Interviewer: The target is Immunity protein 50 from Bacillales, possibly just one domain of it: MEENLKDMDFGYFIGQVVTGVNTDEHAPLVIQFEKGSLIVECPWRLCRNNEIILGETDCISAPDKFTYKEIYKIIGKKKIVGIDNFMGRFFVITFEDQIIFELFHASSYFEGWNLIGDNGFGLFTIPGGEYA

The starting binder is a nanobody, numbered sequentially rather than by an antibody scheme: EVQLVESGGGTVQPGGSLRLSCEVSGTTFLMYAAGWDRQAPGKQRELVATIRSRRPPKYADSVKGRFAISRDKDKNTVYLEMNNLKPEDTAVYYCDVWVLLLDTSEFVKSWGQGTQVTVSS

This is the structural model for those sequences.
């Protein structure tokens, strides 16, 4: 489980574009790709050119200003160019135009992130920082 | 598949209280967000309350201060405490949940069949 996850092939997702971000903030954050999705229930941030341009804190603390629509404005129709998984606790999607989506699984009790492919791919974080 | 079973509905006088429960069961799943909707006769279904991890619960303006949503993640159960009930709260109340079905990798929203709440003098 542990070291062999470094060899997991994310190639299925490389080149796919972001086709949607759910706008219903009563639902979990879901990033939709052409042939898959990413469900996010952990802290996250979006960066461009080494700057944080949007974070979960903005959406929680200033919800009148920052909604899931702001996420789509940043990553919508962008291609995935890389995915890096650091032990399930730090998960990074690199998009074109030097946009980086960083996820931090930070709970011993609650869910983190889940990556799903339409081909049956499933990588699910477990409370406590492990995954299956 | 998951199944949602609501309970706790009934008839109560204005100013009364009820506690609704929604038990979620099924094969292997992860439950993320949950909520309650309601539909009064002749009206559209409306969102009443939602709860999700790491965010305060959200409520429709019409129920703020009177209703409280909560959940027990260990029991896969969602609750709606309803206080100071009014005749306009009369409706069928539906539990809803967002779930990830681990066997099919499907992420879906599911609803129960509803429980009737009637507020009458």
């Amino acid at each position: 489980m542990e070291e062999n996850l470094k060899d997991m092939d994310f190639g299925y997702f490389i080149g796919q574009v972001v086709t949607g971000v759910n706008t219903d903030e009563h639902a979990p954050l879901v990033i939709q790709f052409e042939k898959g999705s990413l469900i996010v229930e952990c802290p996250w941030r979006l960066c461009r050119n080494n700057e944080i341009i949007l974070g979960e804190t903005d959406c929680i603390s200033a919800p009148d200003k920052f909604t899931y629509k702001e996420i789509y404005k940043i990553i919508g129709k962008k291609k995935i160019v890389g995915i890096d998984n650091f032990m399930g606790r730090f998960f990074v999607i690199t998009f074109e135009d030097q946009i980086i989506f960083e996820l931090f699984h930070a709970s011993s009790y609650f869910e983190g992130w889940n990556l799903i492919g339409d081909n049956g791919f499933g990588l699910f974080t477990i409370p406590g920082g492990e995954y299956a | 598949e998951v199944q949602l079973v609501e309970s706790g509905g009934g008839t109560v006088q204005p100013g009364g209280s009820l506690r609704l429960s929604c038990e979620v069961s099924g094969t292997t799943f992860l439950m993320y967000a949950a909520g309650w909707d309601r539909q009064a006769p002749g009206k559209q279904r409306e969102l009443v309350a939602t709860i999700r991890s790491r965010r305060p619960p959200k409520y429709a303006d019409s129920v703020k201060g009177r209703f409280a949503i909560s959940r027990d993640k260990d029991k896969n159960t969602v609750y709606l405490e309803m206080n100071n009930l009014k005749p306009e709260d009369t409706a069928v109340y539906y539990c809803d949940v967002w779930v990830l079905l681990l066997d099919t990798s499907e992420f879906v929203k599911s609803w129960g069949q509803g429980t009737q709440v009637t507020v009458s003098s």

Where do they meet?

Designer: The binder's CDR1 and CDR3 cover a nonpolar patch around target Pro28, Ile39 and Phe124. CDR2 and nearby framework residues reach target His26, Phe110 and several glutamates. All structures and binding effects here are computed, not measured.

Interviewer: Call the best design so far the parent. How does a variant with Tyr32 to Gln and Arg55 to Val stack up against it?

Designer: Roughly level in predicted binding, so neither change stays. In CDR1, Tyr32 lies against target Pro28, Ile39, Glu41 and Glu111 and hydrogen-bonds to Asn114. Gln keeps only Pro28 and Ile39, while Val55 in CDR2 loses target Ile60. The binder shifts, and new contacts elsewhere may compensate.

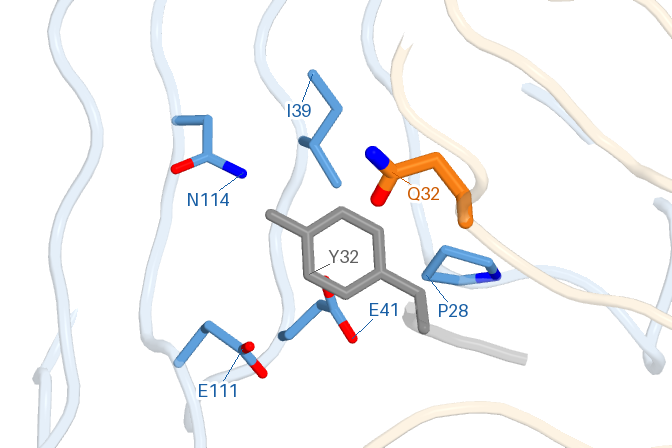
Tyr32 to Gln near target Pro28, Ile39 and Asn114, with the old side chain gray, the new orange and target residues blue. The close-ups each come from a single predicted structure, whose polar contacts are dashed; the text counts only contacts that most of the models share.

Interviewer: Suppose Tyr32 to Phe were present. Would binding be poorer?

Designer: No, it is predicted to be better, and this becomes the parent. Phe keeps the ring's packing and gives up the hydrogen bond to target Asn114. The hydroxyl may not repay the cost of shedding its water.

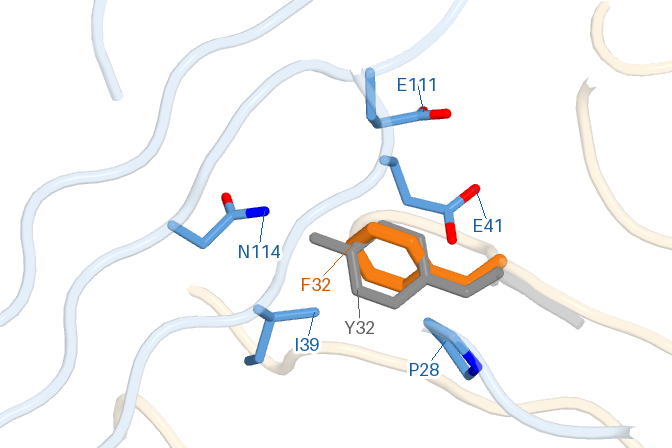
Tyr32 to Phe beside target Pro28, Ile39, Glu41, Glu111 and Asn114.

Interviewer: Explain what Ser105 to Gly does.

Designer: It leaves predicted binding about the same and is dropped. Either residue at this CDR3 position only grazes target Ile116 and Phe124, so there seems little to lose.

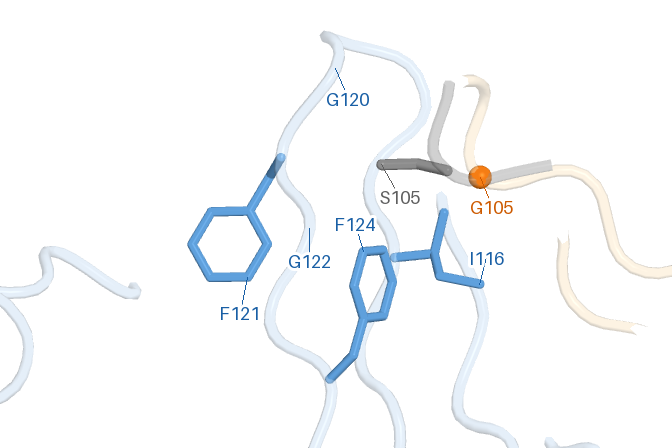
Ser105 to Gly near target Ile116 and Phe124.

Interviewer: Any benefit from Phe32 to Lys with Thr50 to Tyr?

Designer: None. The pair is a predicted liability, and the parent stays. Lys32 gains a salt bridge to target Glu41 and a hydrogen bond to Asn114, but loses Ile39 and Glu111. In CDR2, Tyr50 trades a hydrogen bond to target His26 for packing against Glu25. Either change could be responsible.

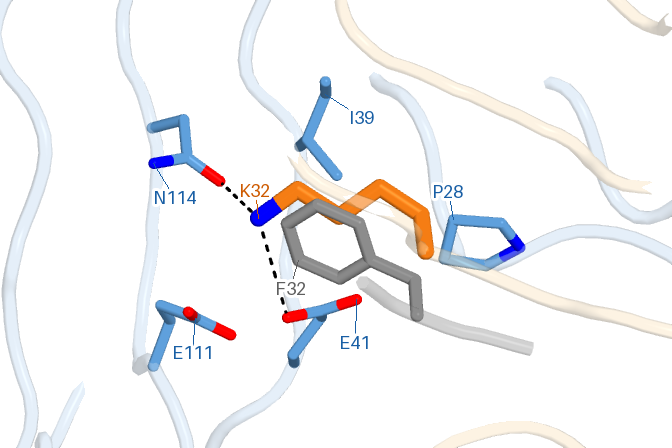
Phe32 to Lys among target Pro28, Ile39, Glu41 and Asn114.

Interviewer: Can the Phe107 to Leu variant out-bind the parent?

Designer: Yes, in the prediction, and it takes over. In CDR3, Phe107 touches target Pro28 and Ile39, whereas Leu touches only Ile39. A smaller nonpolar side chain may fit more easily, though the contacts don't explain the gain.

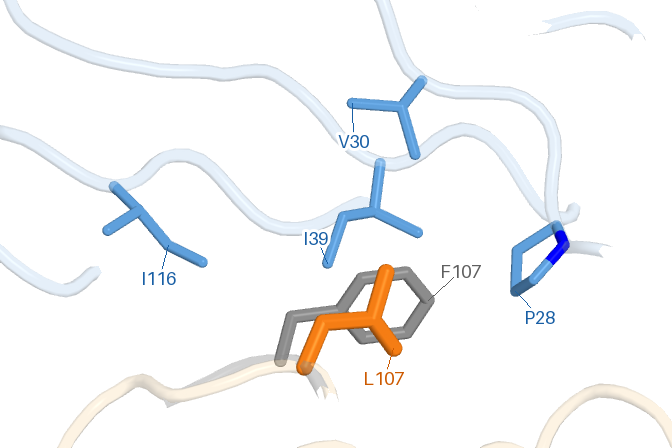
Phe107 to Leu near target Pro28, Val30 and Ile39.

Interviewer: How does Phe32 to Asn compare?

Designer: Far behind in predicted binding, so Phe stays. Asn hydrogen-bonds to target Glu41 but leaves Ile39 and Glu111. One polar bond apparently cannot replace the ring's broad coverage.

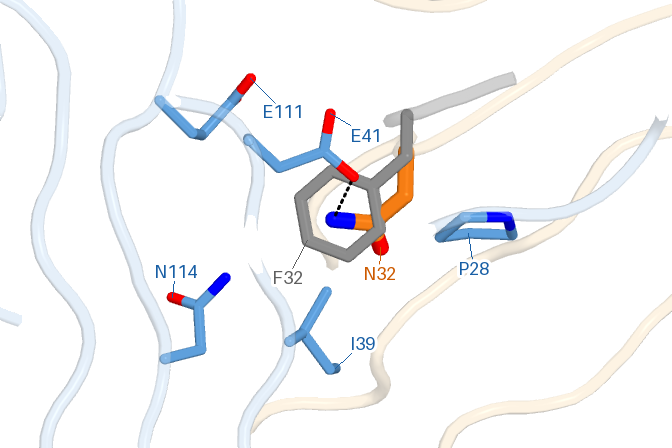
Phe32 to Asn beside target Pro28, Ile39 and Glu41.

Interviewer: Suppose Thr50 to Tyr came alone. Would binding suffer?

Designer: No, it is expected to improve, giving a new parent. Tyr loses threonine's hydrogen bond to target His26 but still rests against it, and an aromatic ring may suit histidine better. That points to Lys32 as the earlier problem, although the parent differed then.

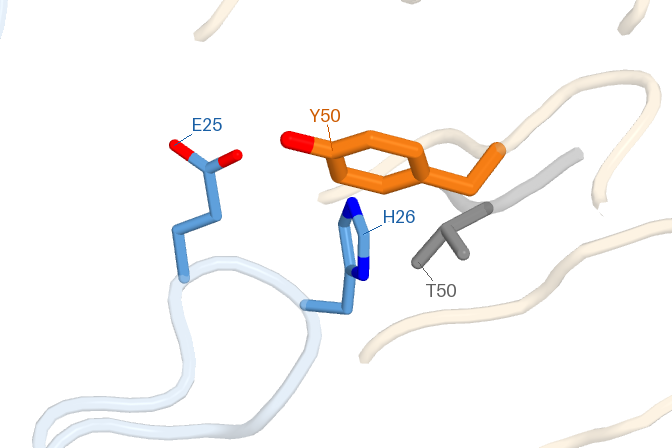
Thr50 to Tyr beside target Glu25 and His26.

Interviewer: What do Phe32 to Tyr and Arg52 to Met do together?

Designer: They greatly impair predicted binding and are discarded. No reliable bound arrangement emerges. In the parent, CDR2's Arg52 forms a salt bridge with target Glu41 and hydrogen-bonds to Tyr68 and the backbone of Glu25 and Ala27. Met cannot replace those bonds, but this pair doesn't isolate its effect.

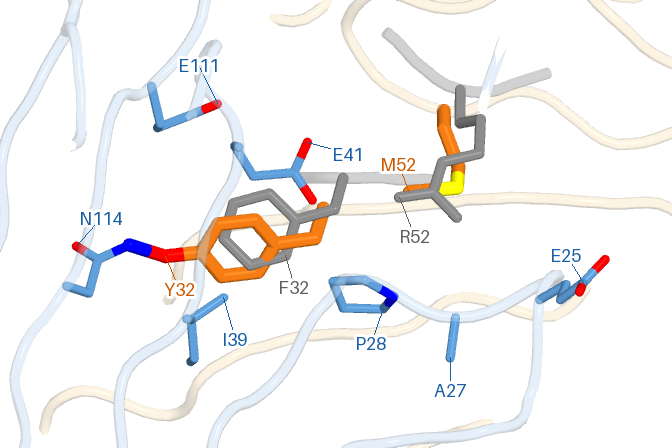
Phe32 to Tyr and Arg52 to Met, with target Glu25, Ala27, Pro28 and Glu41.

Interviewer: Is anything gained from Phe32 to Ser with Ser105 to Asn?

Designer: No, the pair is a large predicted liability, and the parent stands. The binder's placement becomes uncertain. Losing the ring at 32 is a plausible cause, though Asn105 might also disturb the spot where the parent's serine meets target Ile116.

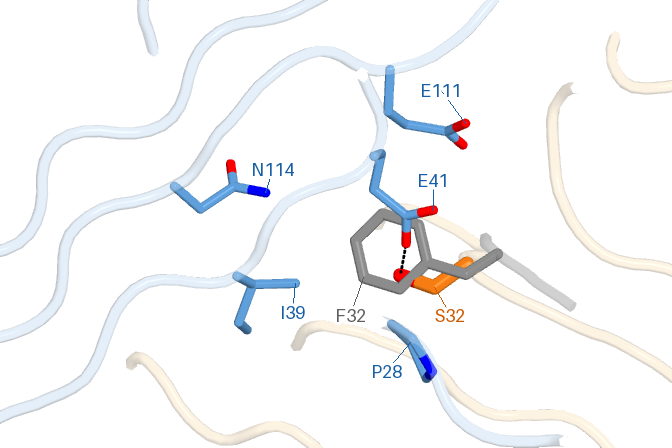
Phe32 to Ser with target Pro28, Ile39, Glu41 and Glu111.

Interviewer: Can Ser105 to Ala beat the parent?

Designer: No, the prediction is a tie, so Ser remains. Ala keeps target Ile116 and adds Phe124 to no evident advantage. As with Gly, the hydroxyl seems dispensable.

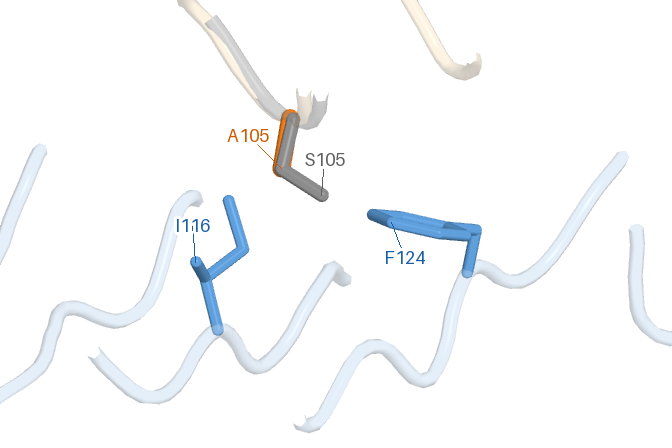
Ser105 to Ala beside target Ile116 and Phe124.

Interviewer: Where does Trp98 to His stand against the parent?

Designer: Far behind in modelled binding, so Trp stays. In CDR3, Trp98 covers target Ala27 and Pro28 and hydrogen-bonds to the backbone of His26. With histidine there is no dependable complex, perhaps because its smaller ring cannot do both jobs.

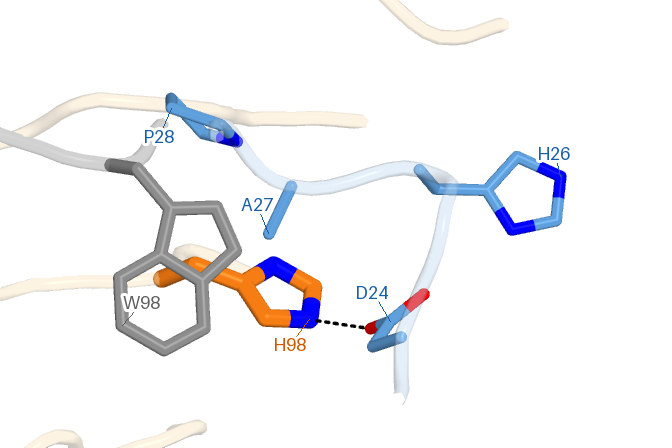
Trp98 to His with target His26, Ala27 and Pro28.

Interviewer: Suppose we had Phe32 to Tyr and Trp98 to Ser. Would that be a poorer binder?

Designer: Yes, a much poorer one by prediction, and neither change is kept. Again no trustworthy complex forms. Ser removes the large ring over target Ala27 and Pro28, but Tyr32 may share the blame.

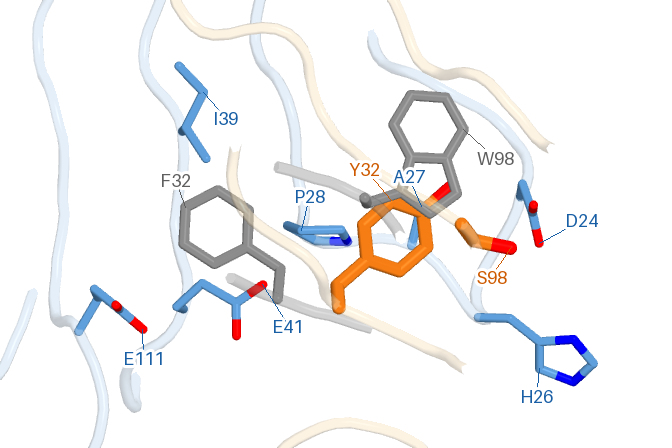
Phe32 to Tyr and Trp98 to Ser, with target His26, Ala27, Pro28 and Ile39.

Interviewer: Then explain what Phe32 to Tyr does alone.

Designer: It sharply impairs predicted binding, so Phe remains. Tyr keeps the packing and regains the hydrogen bond to target Asn114, so the contacts don't account for so large a drop. Burying the hydroxyl may be costly. This also means the paired variants containing Tyr32 cannot establish the harm of Met52 or Ser98.

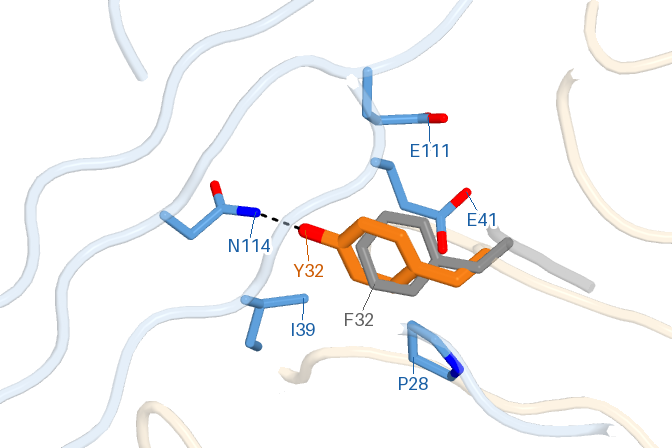
Phe32 to Tyr among target Pro28, Ile39, Glu41, Glu111 and Asn114.

Interviewer: Any benefit from Phe32 to Leu?

Designer: None. It is a large predicted setback and is dropped. Leu holds target Pro28 and Ile39 but loses Glu41 and Glu111. The binder shifts, and CDR2 loses target Pro43 and Ile60. Being nonpolar seems insufficient without the ring's reach and flat shape.

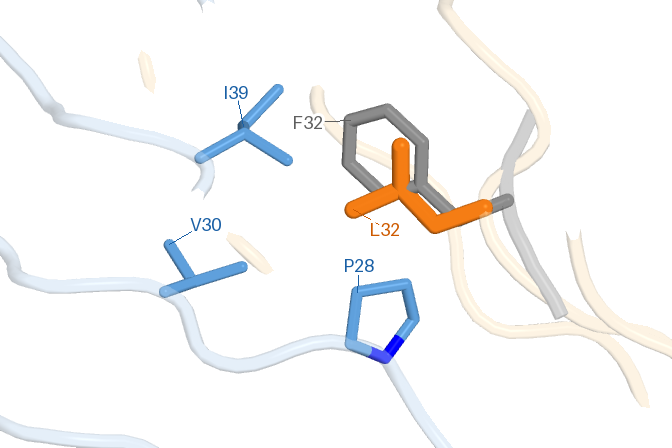
Phe32 to Leu near target Pro28, Val30 and Ile39, with the old binder laid onto the new pose.

Interviewer: Can Phe32 to Leu with Arg54 to His out-bind the parent?

Designer: No, it is predicted to fall far short, and the parent stays. Leu32 loses the same contacts, and the binder shifts again. In CDR2, His54 swaps arginine's salt bridge to target Glu56 for a hydrogen bond, and loses Pro43 and the bond to Cys42's backbone. Leu32 alone already fares poorly, so histidine's share is unclear.

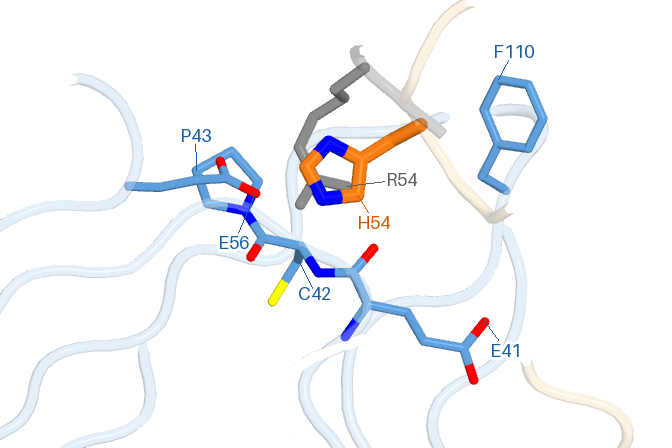
Arg54 to His near target Glu41, Cys42, Pro43 and Glu56.

Interviewer: How do Thr28 to Ser and Arg54 to Trp stack up?

Designer: Ahead in predicted binding, and both are kept. Position 28 in CDR1 makes no lasting target contact with either residue. Trp54 gives up the salt bridge and the Cys42 contacts, keeps the bond to target Glu41's backbone, and spreads across Pro43, Glu56, Ile60 and Phe110. That broad packing probably explains the gain, though neither change appears alone.

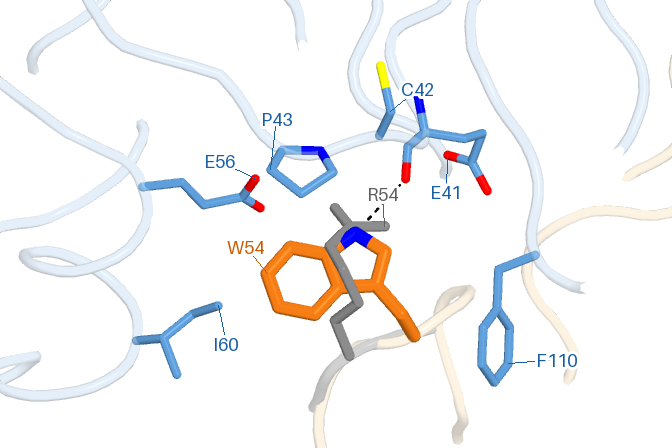
Arg54 to Trp among target Glu41, Pro43, Glu56, Ile60 and Phe110.

Interviewer: Which design is best overall?

Designer: That one, with predicted binding far better than the start and a confidently modelled interface. It carries Thr28 to Ser, Tyr32 to Phe, Thr50 to Tyr, Arg54 to Trp and Phe107 to Leu.

Its sequence is: EVQLVESGGGTVQPGGSLRLSCEVSGTSFLMFAAGWDRQAPGKQRELVAYIRSWRPPKYADSVKGRFAISRDKDKNTVYLEMNNLKPEDTAVYYCDVWVLLLDTSELVKSWGQGTQVTVSS

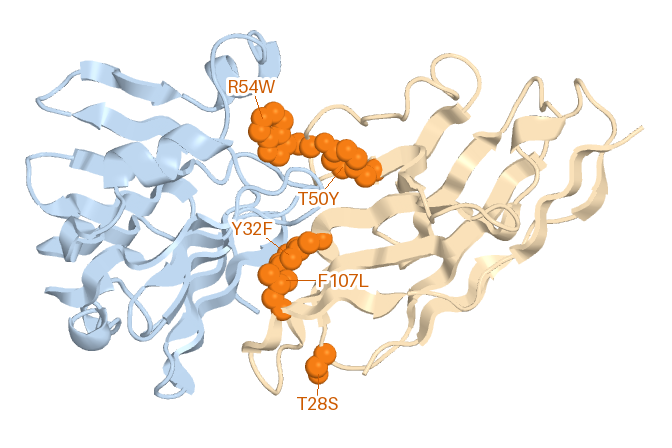
The final complex, with the target pale blue, the binder pale orange and side chains that differ from the start as orange spheres.

Interviewer: What does this target want from a binder?

Designer: The predictions favor well-fitted rings: Phe32 over target Pro28 and Ile39, Trp98 over Ala27 and Pro28, Tyr50 against His26, and probably Trp54 among Pro43, Ile60 and Phe110. At binder position 107 they prefer Leu to Phe, while 105 tolerates Gly, Ala or Ser.

Binder Leu100 and Leu102 cover target Phe124, and Arg55, Arg71 and Lys73 pair with target Glu56 and Glu111, though no variant isolates their value. The predictions argue against shrinking Trp98, replacing Phe32 even with Tyr or Leu, and giving up good packing just to gain a hydrogen bond or salt bridge.